The target is a WGR domain-containing protein from Oceanospirillum: MIVRWQNEHDYCLVHIHQDMFGDWLLTKAWGQIGTQFGGLTHSLMESYDEAVTLMESIGTVQESRGMKRILQLDDQEKAADLFSDLIKSGEIQPS

The starting binder is a nanobody (VHH) of 123 residues: EVQLLESGGGEVQPGGSLRLSCAASGFIFRHSILSWYRQAPGKQREWVSTIVTEYLIFYAESVKGRFTISRDNAKNTLYLQMSSLRAEDTAVYYCAKLSTEIGFDFTTNVEYWGQGTLVTVKP

Modelled complex:
């Protein structure tokens, strides 16, 4: 699962996936659109349901900041590729 | 105790290839954010590459298309495959474990450093 919130200046992405050992992981990335400024967190979740609960809590915070949910994709394999592409699409440049 | 031990450094000709390894212990490897850094003589240590997951990998612009970061979670080993090597790639290369929260400048949040392995690209 991948979900994206954004406004004119900022973005937030959440990726929920299961690794090859069966562990659920939530990766949150955020930043300013068109800049190198931002960061990520990478968290082990006890379950898919815990990960979804955290994602929805993140979404509530983003929406209270005026950000709009513009994308949701539940396909796990396609979500991983899209998450990587969205982070790397020129919005993040290491210096 | 966290340990990171690099190996595979050596001398190569320009255009050559080399694979670095980093053996890790003392933490849950597959859940960790891992990186390579390098320090050329007389220069500050610079970021080379970071792996968060097998699908979420970052490279410094100077190494894109030439270097590939990977890991083997069963062997707790991080790799850096280097190809098309140039004289400016000469440096001590460091394996690093980052915190679970990182900035996209990759210059902060290193929790543990390896001891380094020297790569020399001959003129």
């Amino acid at each position: 699962m991948i979900v994206r919130w954004q406004n004119e200046h900022d973005y937030c992405l959440v990726h929920i996936h299961q690794d090859m050992f069966g562990d659920w992981l939530l990766t949150k990335a955020w930043g300013q659109i068109g800049t190198q400024f931002g960061g990520l967190t990478h968290s082990l979740m006890e379950s898919y349901d815990e990960a979804v609960t955290l994602m929805e809590s993140i979404g509530t915070v983003q929406e209270s900041r005026g950000m709009k949910r513009i994308l949701q994709l539940d396909d796990q394999e396609k979500a991983a590729d899209l998450f990587s592409d969205l982070i790397k699409s020129g919005e993040i440049q290491p210096s | 105790e966290v340990q990171l031990l690099e190996s595979g450094g050596g001398e190569v000709q320009p255009g050559g290839s080399l694979r670095l390894s980093c053996a890790a212990s003392g933490f849950i490897f597959r859940h960790s954010i891992l990186s390579w850094y390098r320090q050329a003589p007389g220069k500050q240590r610079e970021w080379v590459s970071t792996i968060v997951t097998e699908y979420l990998i970052f490279y410094a612009e100077s190494v894109k298309g030439r270097f590939t970061i990977s890991r083997d979670n069963a062997k707790n080993t991080l790799y850096l495959q280097m190809s098309s090597l140039r004289a400016e790639d000469t440096a001590v290369y460091y394996c690093a474990k980052l915190s679970t929260e990182i900035g996209f400048d990759f210059t902060t949040n290193v929790e543990y450093w390896g001891q380094g392995t020297l790569v020399t690209v001959k003129p």

Numbering runs sequentially along each chain and follows no antibody scheme. All structures and outcomes here are computed, and none has been confirmed by experiment.

The site spans the target's strands and a nearby helix. The binder's CDR1 sits by target Phe21, Asp23 and Leu25, and CDR2 reaches from target Leu40 and His42 to the helix at Phe83 and Ile87. CDR3 pairs backbone to backbone with target Gly38, Leu40 and His42. Each mutant is made from, and compared with, the current lead, which at first is the starting binder.

## Position 100

Binder Thr100 in CDR3 shares a backbone hydrogen bond with target His42. What does Thr100→Gly do?

The modelled interaction stays about the same, and the lead is unchanged. Glycine makes the same bond, which suggests that the threonine side chain adds little.

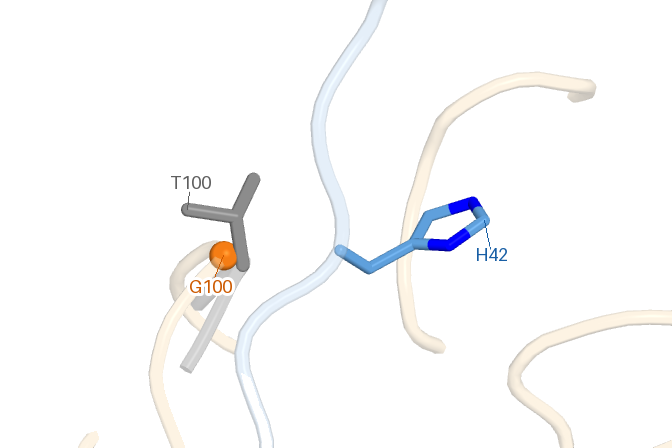
Thr100→Gly beside target His42, with the old side chain in gray, the new residue in orange and the target in blue. Only one of the repeated predictions is pictured each time, with dashes for its possible hydrogen bonds; the text counts only contacts that most of the models share.

## Positions 99 and 102

Binder Ser99 has no lasting contact with the target, while Ile102 rests against target Leu40 and bonds to its backbone. How do Ser99→Gly and Ile102→Val fare together?

The modelled interaction gets stronger, and this mutant becomes the current lead. Val102 keeps the Leu40 contacts, Gly99 gains none, and binder Phe58 loses touch with target Ile92. These contacts do not explain the gain, and neither substitution can be credited alone.

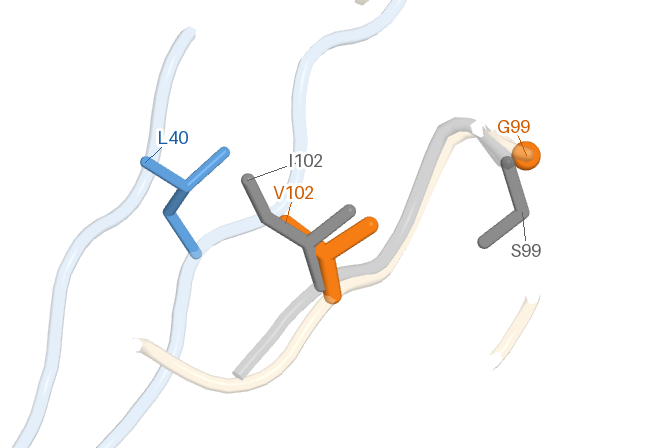
Ile102→Val and Ser99→Gly, with target Leu40.

## Position 102

Binder Val102 both touches target Leu40 and bonds to its backbone. What happens when Val102→Ala shortens it?

There is little change in the modelled interaction, so valine stays. Alanine gives up the packing but keeps the backbone bond, which appears to be the more important part.

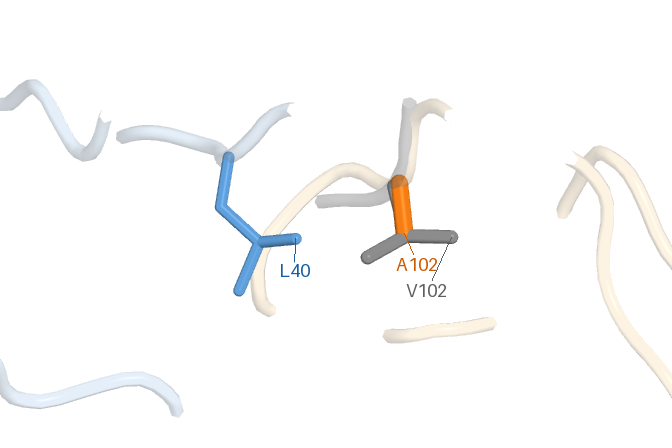
Val102→Ala next to target Leu40.

## Position 109

Binder Asn109 in CDR3 makes no consistent contact with the target. Does Asn109→Gly matter?

The modelled interaction holds roughly level, and the substitution is not kept. Glycine also stays clear of the target, and the loop seems to tolerate its flexibility.

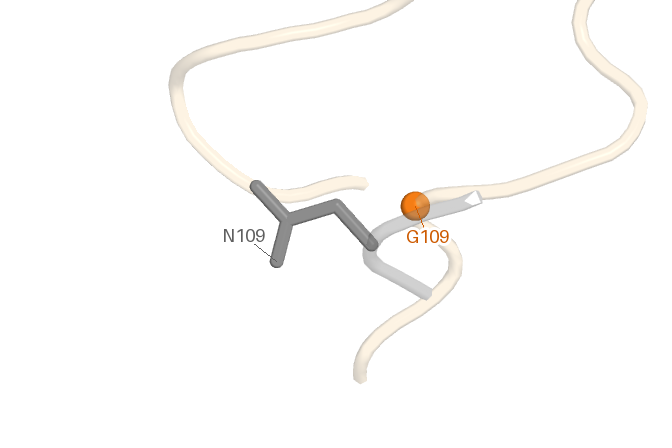
Asn109→Gly, with no target residue near enough to draw.

## Position 53

Binder Thr53 in CDR2 only grazes target His17 and His42. What follows from Thr53→Ile?

The modelled interaction strengthens, and Ile53 joins the current lead. It settles against both histidines, probably because a larger nonpolar side chain reaches their rings better. Nearby, binder Tyr55 trades a backbone hydrogen bond to target Ser84 for packing and a hydrogen bond with target His15, and binder Phe58 regains target Ile92.

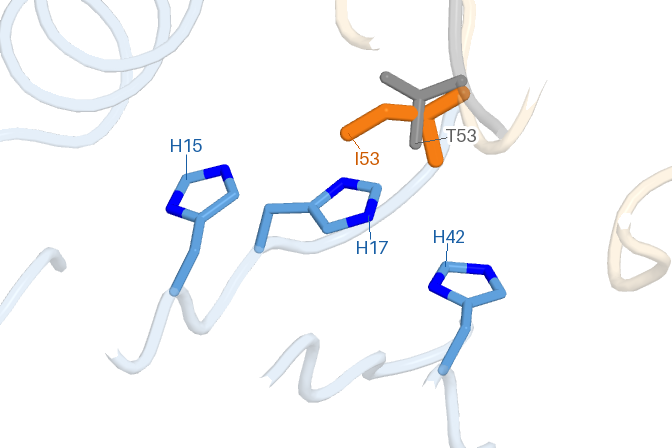
Thr53→Ile among target His15, His17 and His42.

## Positions 55 and 59

Binder Tyr55 now hydrogen-bonds to target His15 and lies against it and Ala80, while binder Tyr59 brushes target Pro94. What is the effect of Tyr55→Ser with Tyr59→Ala?

The pair weakens the modelled interaction and is dropped. Ser55 touches only Ala80, and Ala59 has no regular partner. Losing His15 is a plausible cause, though the substitutions cannot be separated here.

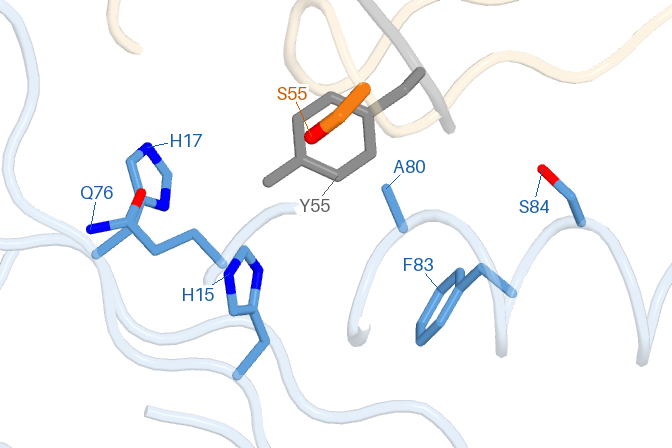
Tyr55→Ser, with target residues including His15, Ala80 and Ser84.

## Threonine at 55

With binder Tyr59 left in place, how does Tyr55→Thr do at the spot beside target His15 and Ala80?

The modelled interaction gets weaker, so tyrosine stays. Thr55 leaves both partners and makes a backbone hydrogen bond to target Ser84, while binder contacts with target Ile92 and Pro94 also lapse. Threonine has a hydroxyl too, but is probably too short to bring it to His15.

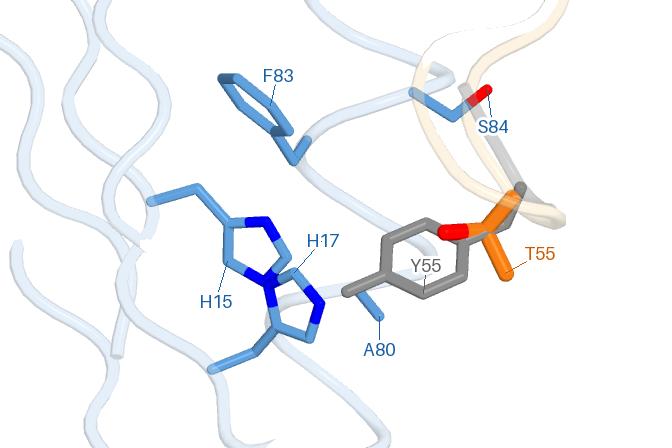
Tyr55→Thr near target His15, Ala80 and Ser84.

## Positions 53 and 102

Binder Ile53 leans on target His17 and His42, and binder Val102 on target Leu40. What if Ile53→Thr and Val102→Ile restore the starting residues?

The result is a weaker modelled interaction, and the lead stands. Ile102 keeps the same contacts, but Thr53 scarcely reaches the histidines, and binder Tyr55 loses its bond to target His15. That points toward position 53 without excluding a role for 102.

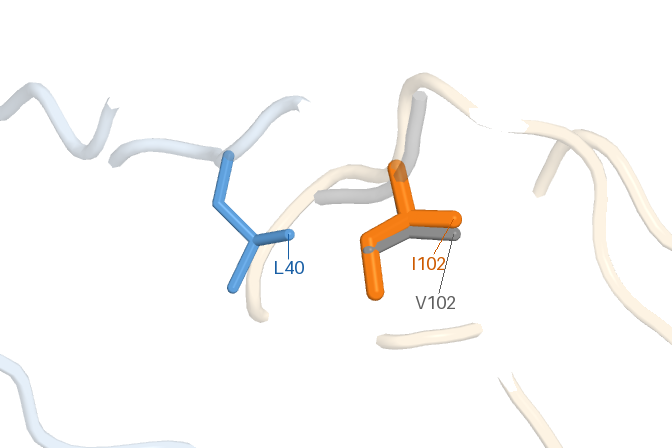
Val102→Ile beside target Leu40.

## Isoleucine at 55

Binder Tyr55 offers a ring and a hydroxyl to the patch at target His15 and Ala80. How does the purely nonpolar Tyr55→Ile compare?

It makes the modelled interaction weaker and is set aside. Ile55 keeps Ala80 but loses His15, and binder Phe58 slips off target Ile92. Hydrophobicity alone apparently cannot replace the contact with His15.

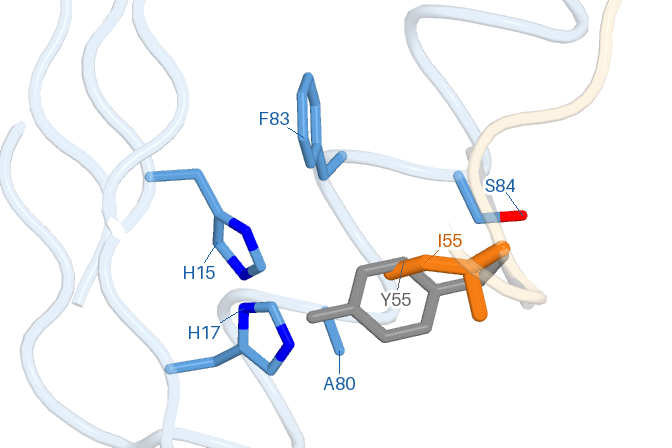
Tyr55→Ile, with target His15, Ala80 and their neighbours.

## Position 52

Binder Val52 sits against target Leu40 and His42. What does Val52→Pro bring?

The modelled interaction weakens, and valine is retained. Pro52 keeps only Leu40, although binder His31 gains a hydrogen bond to target Asp19 and binder Ile53 reaches target Phe83. The lost His42 contact, or proline's constraint on the backbone, may outweigh those gains.

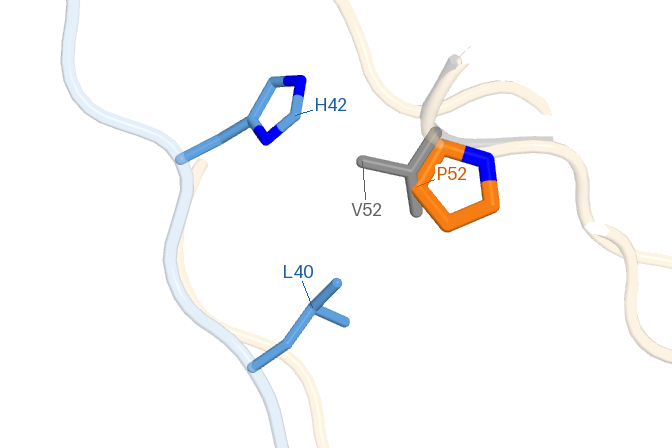
Val52→Pro by target Leu40 and His42.

## Positions 58 and 106

Binder Phe58 nestles among target Leu40, Ile87, Ile92 and Pro94, and binder Phe106 also meets Pro94. How do Phe58→Met and Phe106→Ile turn out?

The modelled interaction gets much weaker, and neither is kept. Met58 loses Ile87 and Ile92, and Ile106 has no lasting contact. Binder Phe104 also loses its backbone bond to target Gly38 and its packing with Gly39 and Leu40. One or both of the replaced rings may help hold CDR3 in place.

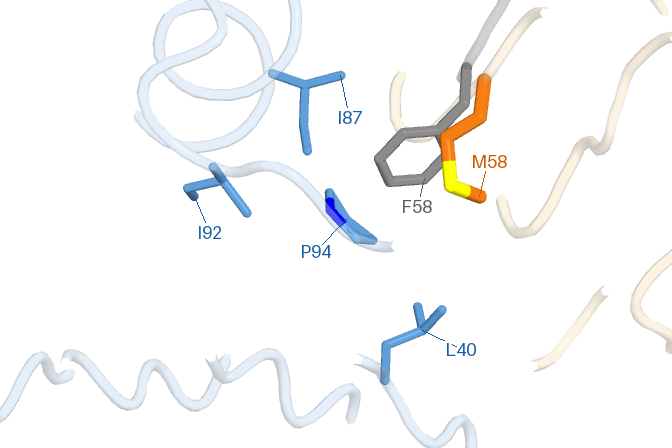
Phe58→Met among target Leu40, Ile87, Ile92 and Pro94.

## Isoleucine at 56

Binder Leu56 touches Phe83 and Ile87 on the target helix. What comes of moving its branch point with Leu56→Ile?

A stronger modelled interaction makes this mutant the current lead. Ile56 keeps the helix contacts and adds target Thr27, so its shape probably fits better between helix and strand. Binder Phe58 and Phe104 gain contacts with target Gln93, and binder Glu61 hydrogen-bonds to target Ser95, while binder Trp47 leaves target Pro94.

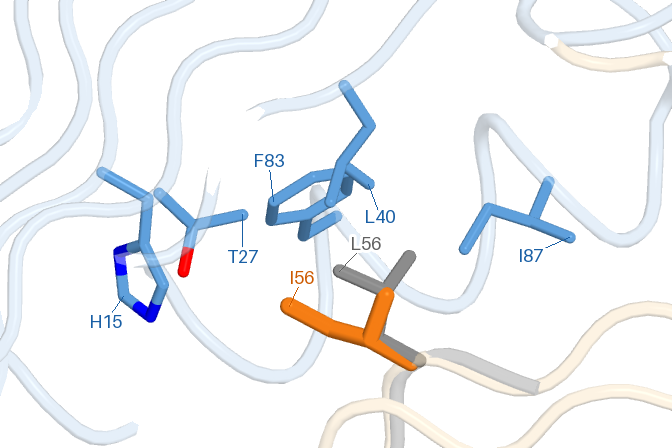
Leu56→Ile, with target residues including Thr27, Phe83 and Ile87.

## Tryptophan at 56

Binder Ile56 lies between target Thr27, Phe83 and Ile87. What does a larger side chain, Ile56→Trp, do there?

The modelled interaction becomes far weaker, so isoleucine stays. Trp56 loses Ile87 but spreads onto target Leu13, His15, Ala29 and Leu40, with a hydrogen bond to His15. Elsewhere, the bonds from binder Glu61 to target Ser95 and from binder Phe104 to target Gln93 disappear. Despite touching more, the bulky ring probably disturbs the surrounding fit.

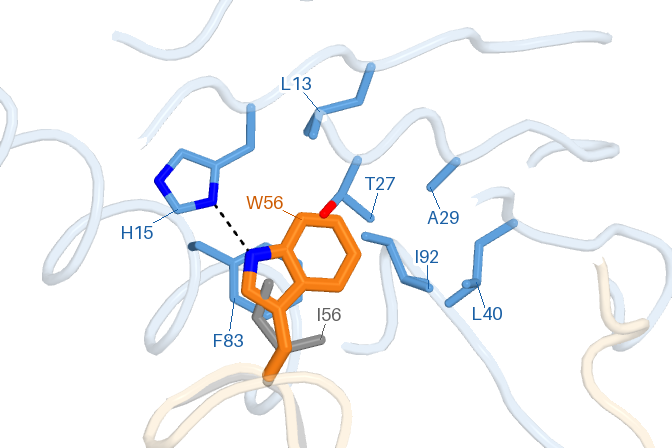
Ile56→Trp amid target Leu13, His15, Thr27, Ala29, Leu40 and Phe83.

## Position 106

In the current lead, binder Phe106 just skims target Gln93. What happens with Phe106→Ser?

The modelled interaction weakens sharply, and the mutant is discarded. Ser106 finds no regular partner, and the hydrogen bonds to target Gln93 and Ser95 are lost as binder Phe58 and Phe104 pick up target Pro94. The residue's own contacts do not explain so large an effect; its ring may support the shape of CDR3.

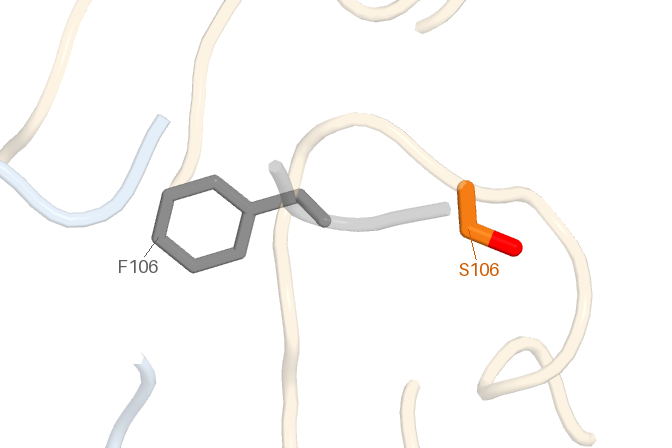
Phe106→Ser, with the old binder laid onto the new pose and no target residue close enough to draw.

## Positions 55 and 104

Binder Tyr55 engages target His15 and Ala80. Binder Phe104 covers target Gly38, Gly39, Leu40, Ile92 and Gln93, with backbone bonds to Gly38 and Gln93. What do Tyr55→Val and Phe104→Met do together?

They give a weaker modelled interaction and are not carried forward. Val55 loses His15, like the other replacements there. Met104 keeps the Gly38 bond and adds one to target Ser95, but lets go of Leu40 and Gln93. Either substitution could contribute to the decline.

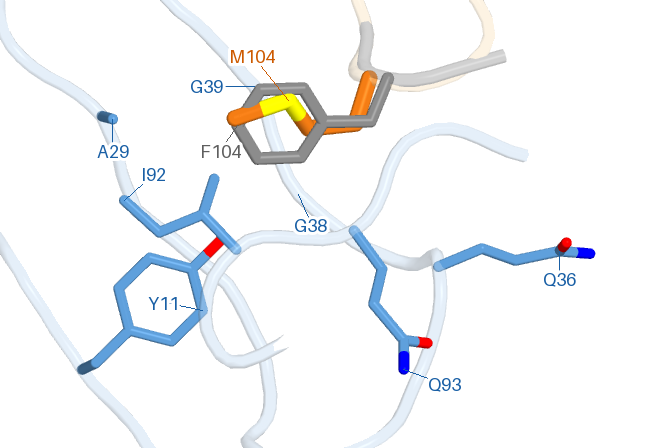
Phe104→Met near target Gly38, Gly39, Ile92 and Gln93.

## Position 57

Binder Ile57 makes glancing contact with target Ile87. How does Ile57→Thr fare?

The modelled interaction is much weaker, and Ile57 remains. Thr57 only brushes target Ser84 and Lys88. Its binder neighbours lose more: Ile56 parts from target Thr27 and Ile87, and Phe58 from target Ile92. Isoleucine may therefore serve to position this stretch of CDR2.

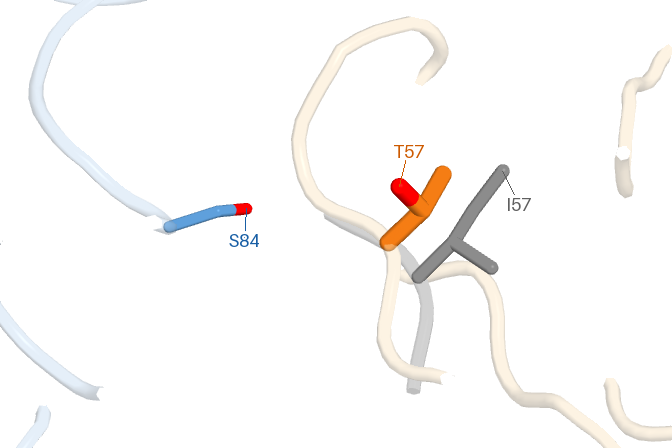
Ile57→Thr beside target Ser84.

## Positions 52 and 104

Binder Val52 meets target Leu40 and His42, and binder Phe104 spans the target strand at Gly38 and the loop at Ile92. What follows from the polar pair Val52→Ser and Phe104→Asp?

The modelled interaction gets far weaker, leaving the lead unchanged. The mutant cannot be placed reliably on the target, so its contacts are unknown. Burying a hydroxyl and a charge against nonpolar surface is likely to be costly, but neither substitution can be singled out.

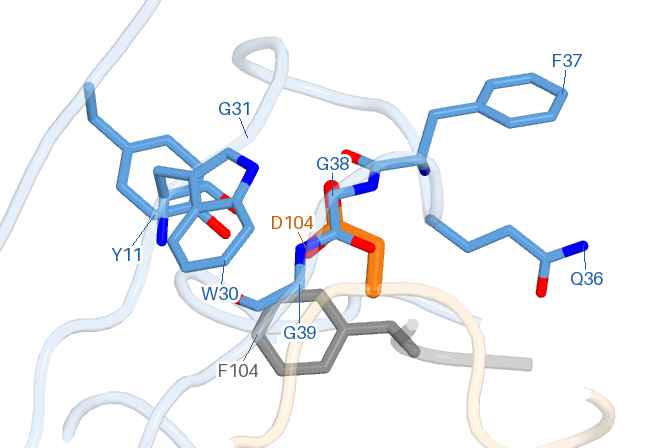
Phe104→Asp, with the mutant laid onto the earlier design's pose, near target Tyr11, Trp30, Gly38 and Gly39.

## Position 58

Binder Phe58 contacts target Leu40, Ile87, Ile92 and Gln93. What does Phe58→Ile do on its own?

This substitution weakens the modelled interaction, and phenylalanine stays. Ile58 reaches only Gln93, and binder Phe104 loses its bond to that residue. The broad ring seems necessary to bridge the target's nonpolar side chains.

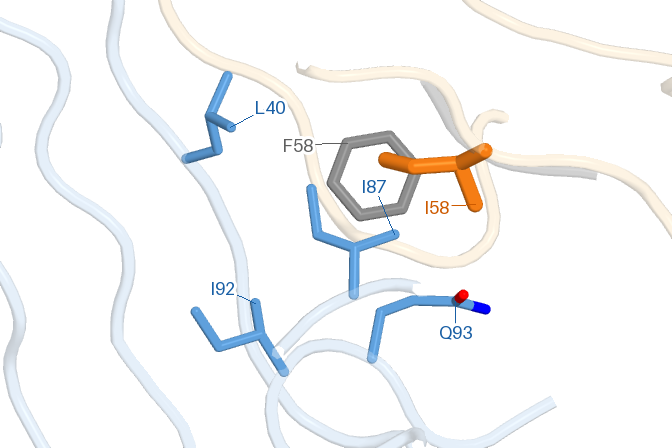
Phe58→Ile with target Leu40, Ile87, Ile92 and Gln93.

## What this target wants

The best design carries Thr53→Ile, Leu56→Ile, Ser99→Gly and Ile102→Val. Its modelled interaction is far stronger than the starting binder's, and its interface is predicted with confidence.

Its sequence is: EVQLLESGGGEVQPGGSLRLSCAASGFIFRHSILSWYRQAPGKQREWVSTIVIEYIIFYAESVKGRFTISRDNAKNTLYLQMSSLRAEDTAVYYCAKLGTEVGFDFTTNVEYWGQGTLVTVKP

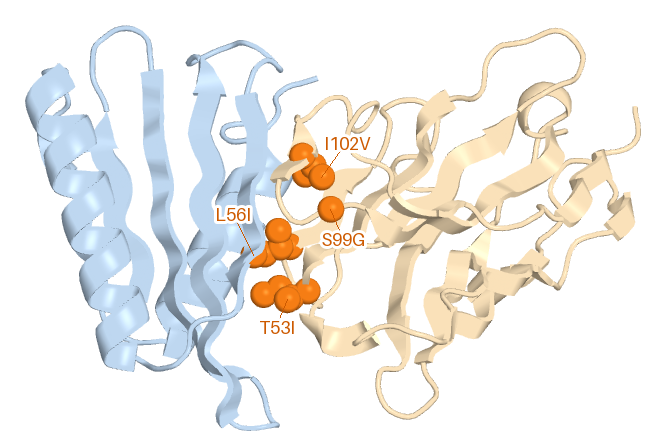
The whole final complex, with the target in pale blue, the binder in pale orange and the side chains that differ from the start as orange spheres.

The predictions favor a CDR2 whose side chains fit the target closely. That means valine at 52 against target Leu40 and His42, isoleucine at 53 against target His17, and isoleucine at 56 between target Thr27 and the helix. They also favor tyrosine at 55, which can hydrogen-bond to target His15, and phenylalanine at 58 across target Leu40, Ile87 and Ile92.

In CDR3, they favor backbone pairing with target Gly38, Leu40 and His42. Small side chains suffice at binder positions 100 and 102, while Phe104 covers the target's glycines, though it is never changed alone. In CDR1, Arg30 forms a salt bridge and His31 a hydrogen bond with target Asp23; both persist, but neither is tested.

The predictions disfavor proline at binder position 52, smaller nonaromatic residues at 55 or 58, tryptophan at 56, and polar residues at 52 and 104 together. They also favor keeping binder Ile57 and Phe106, which hardly touch the target yet whose polar replacements greatly weaken the modelled interaction.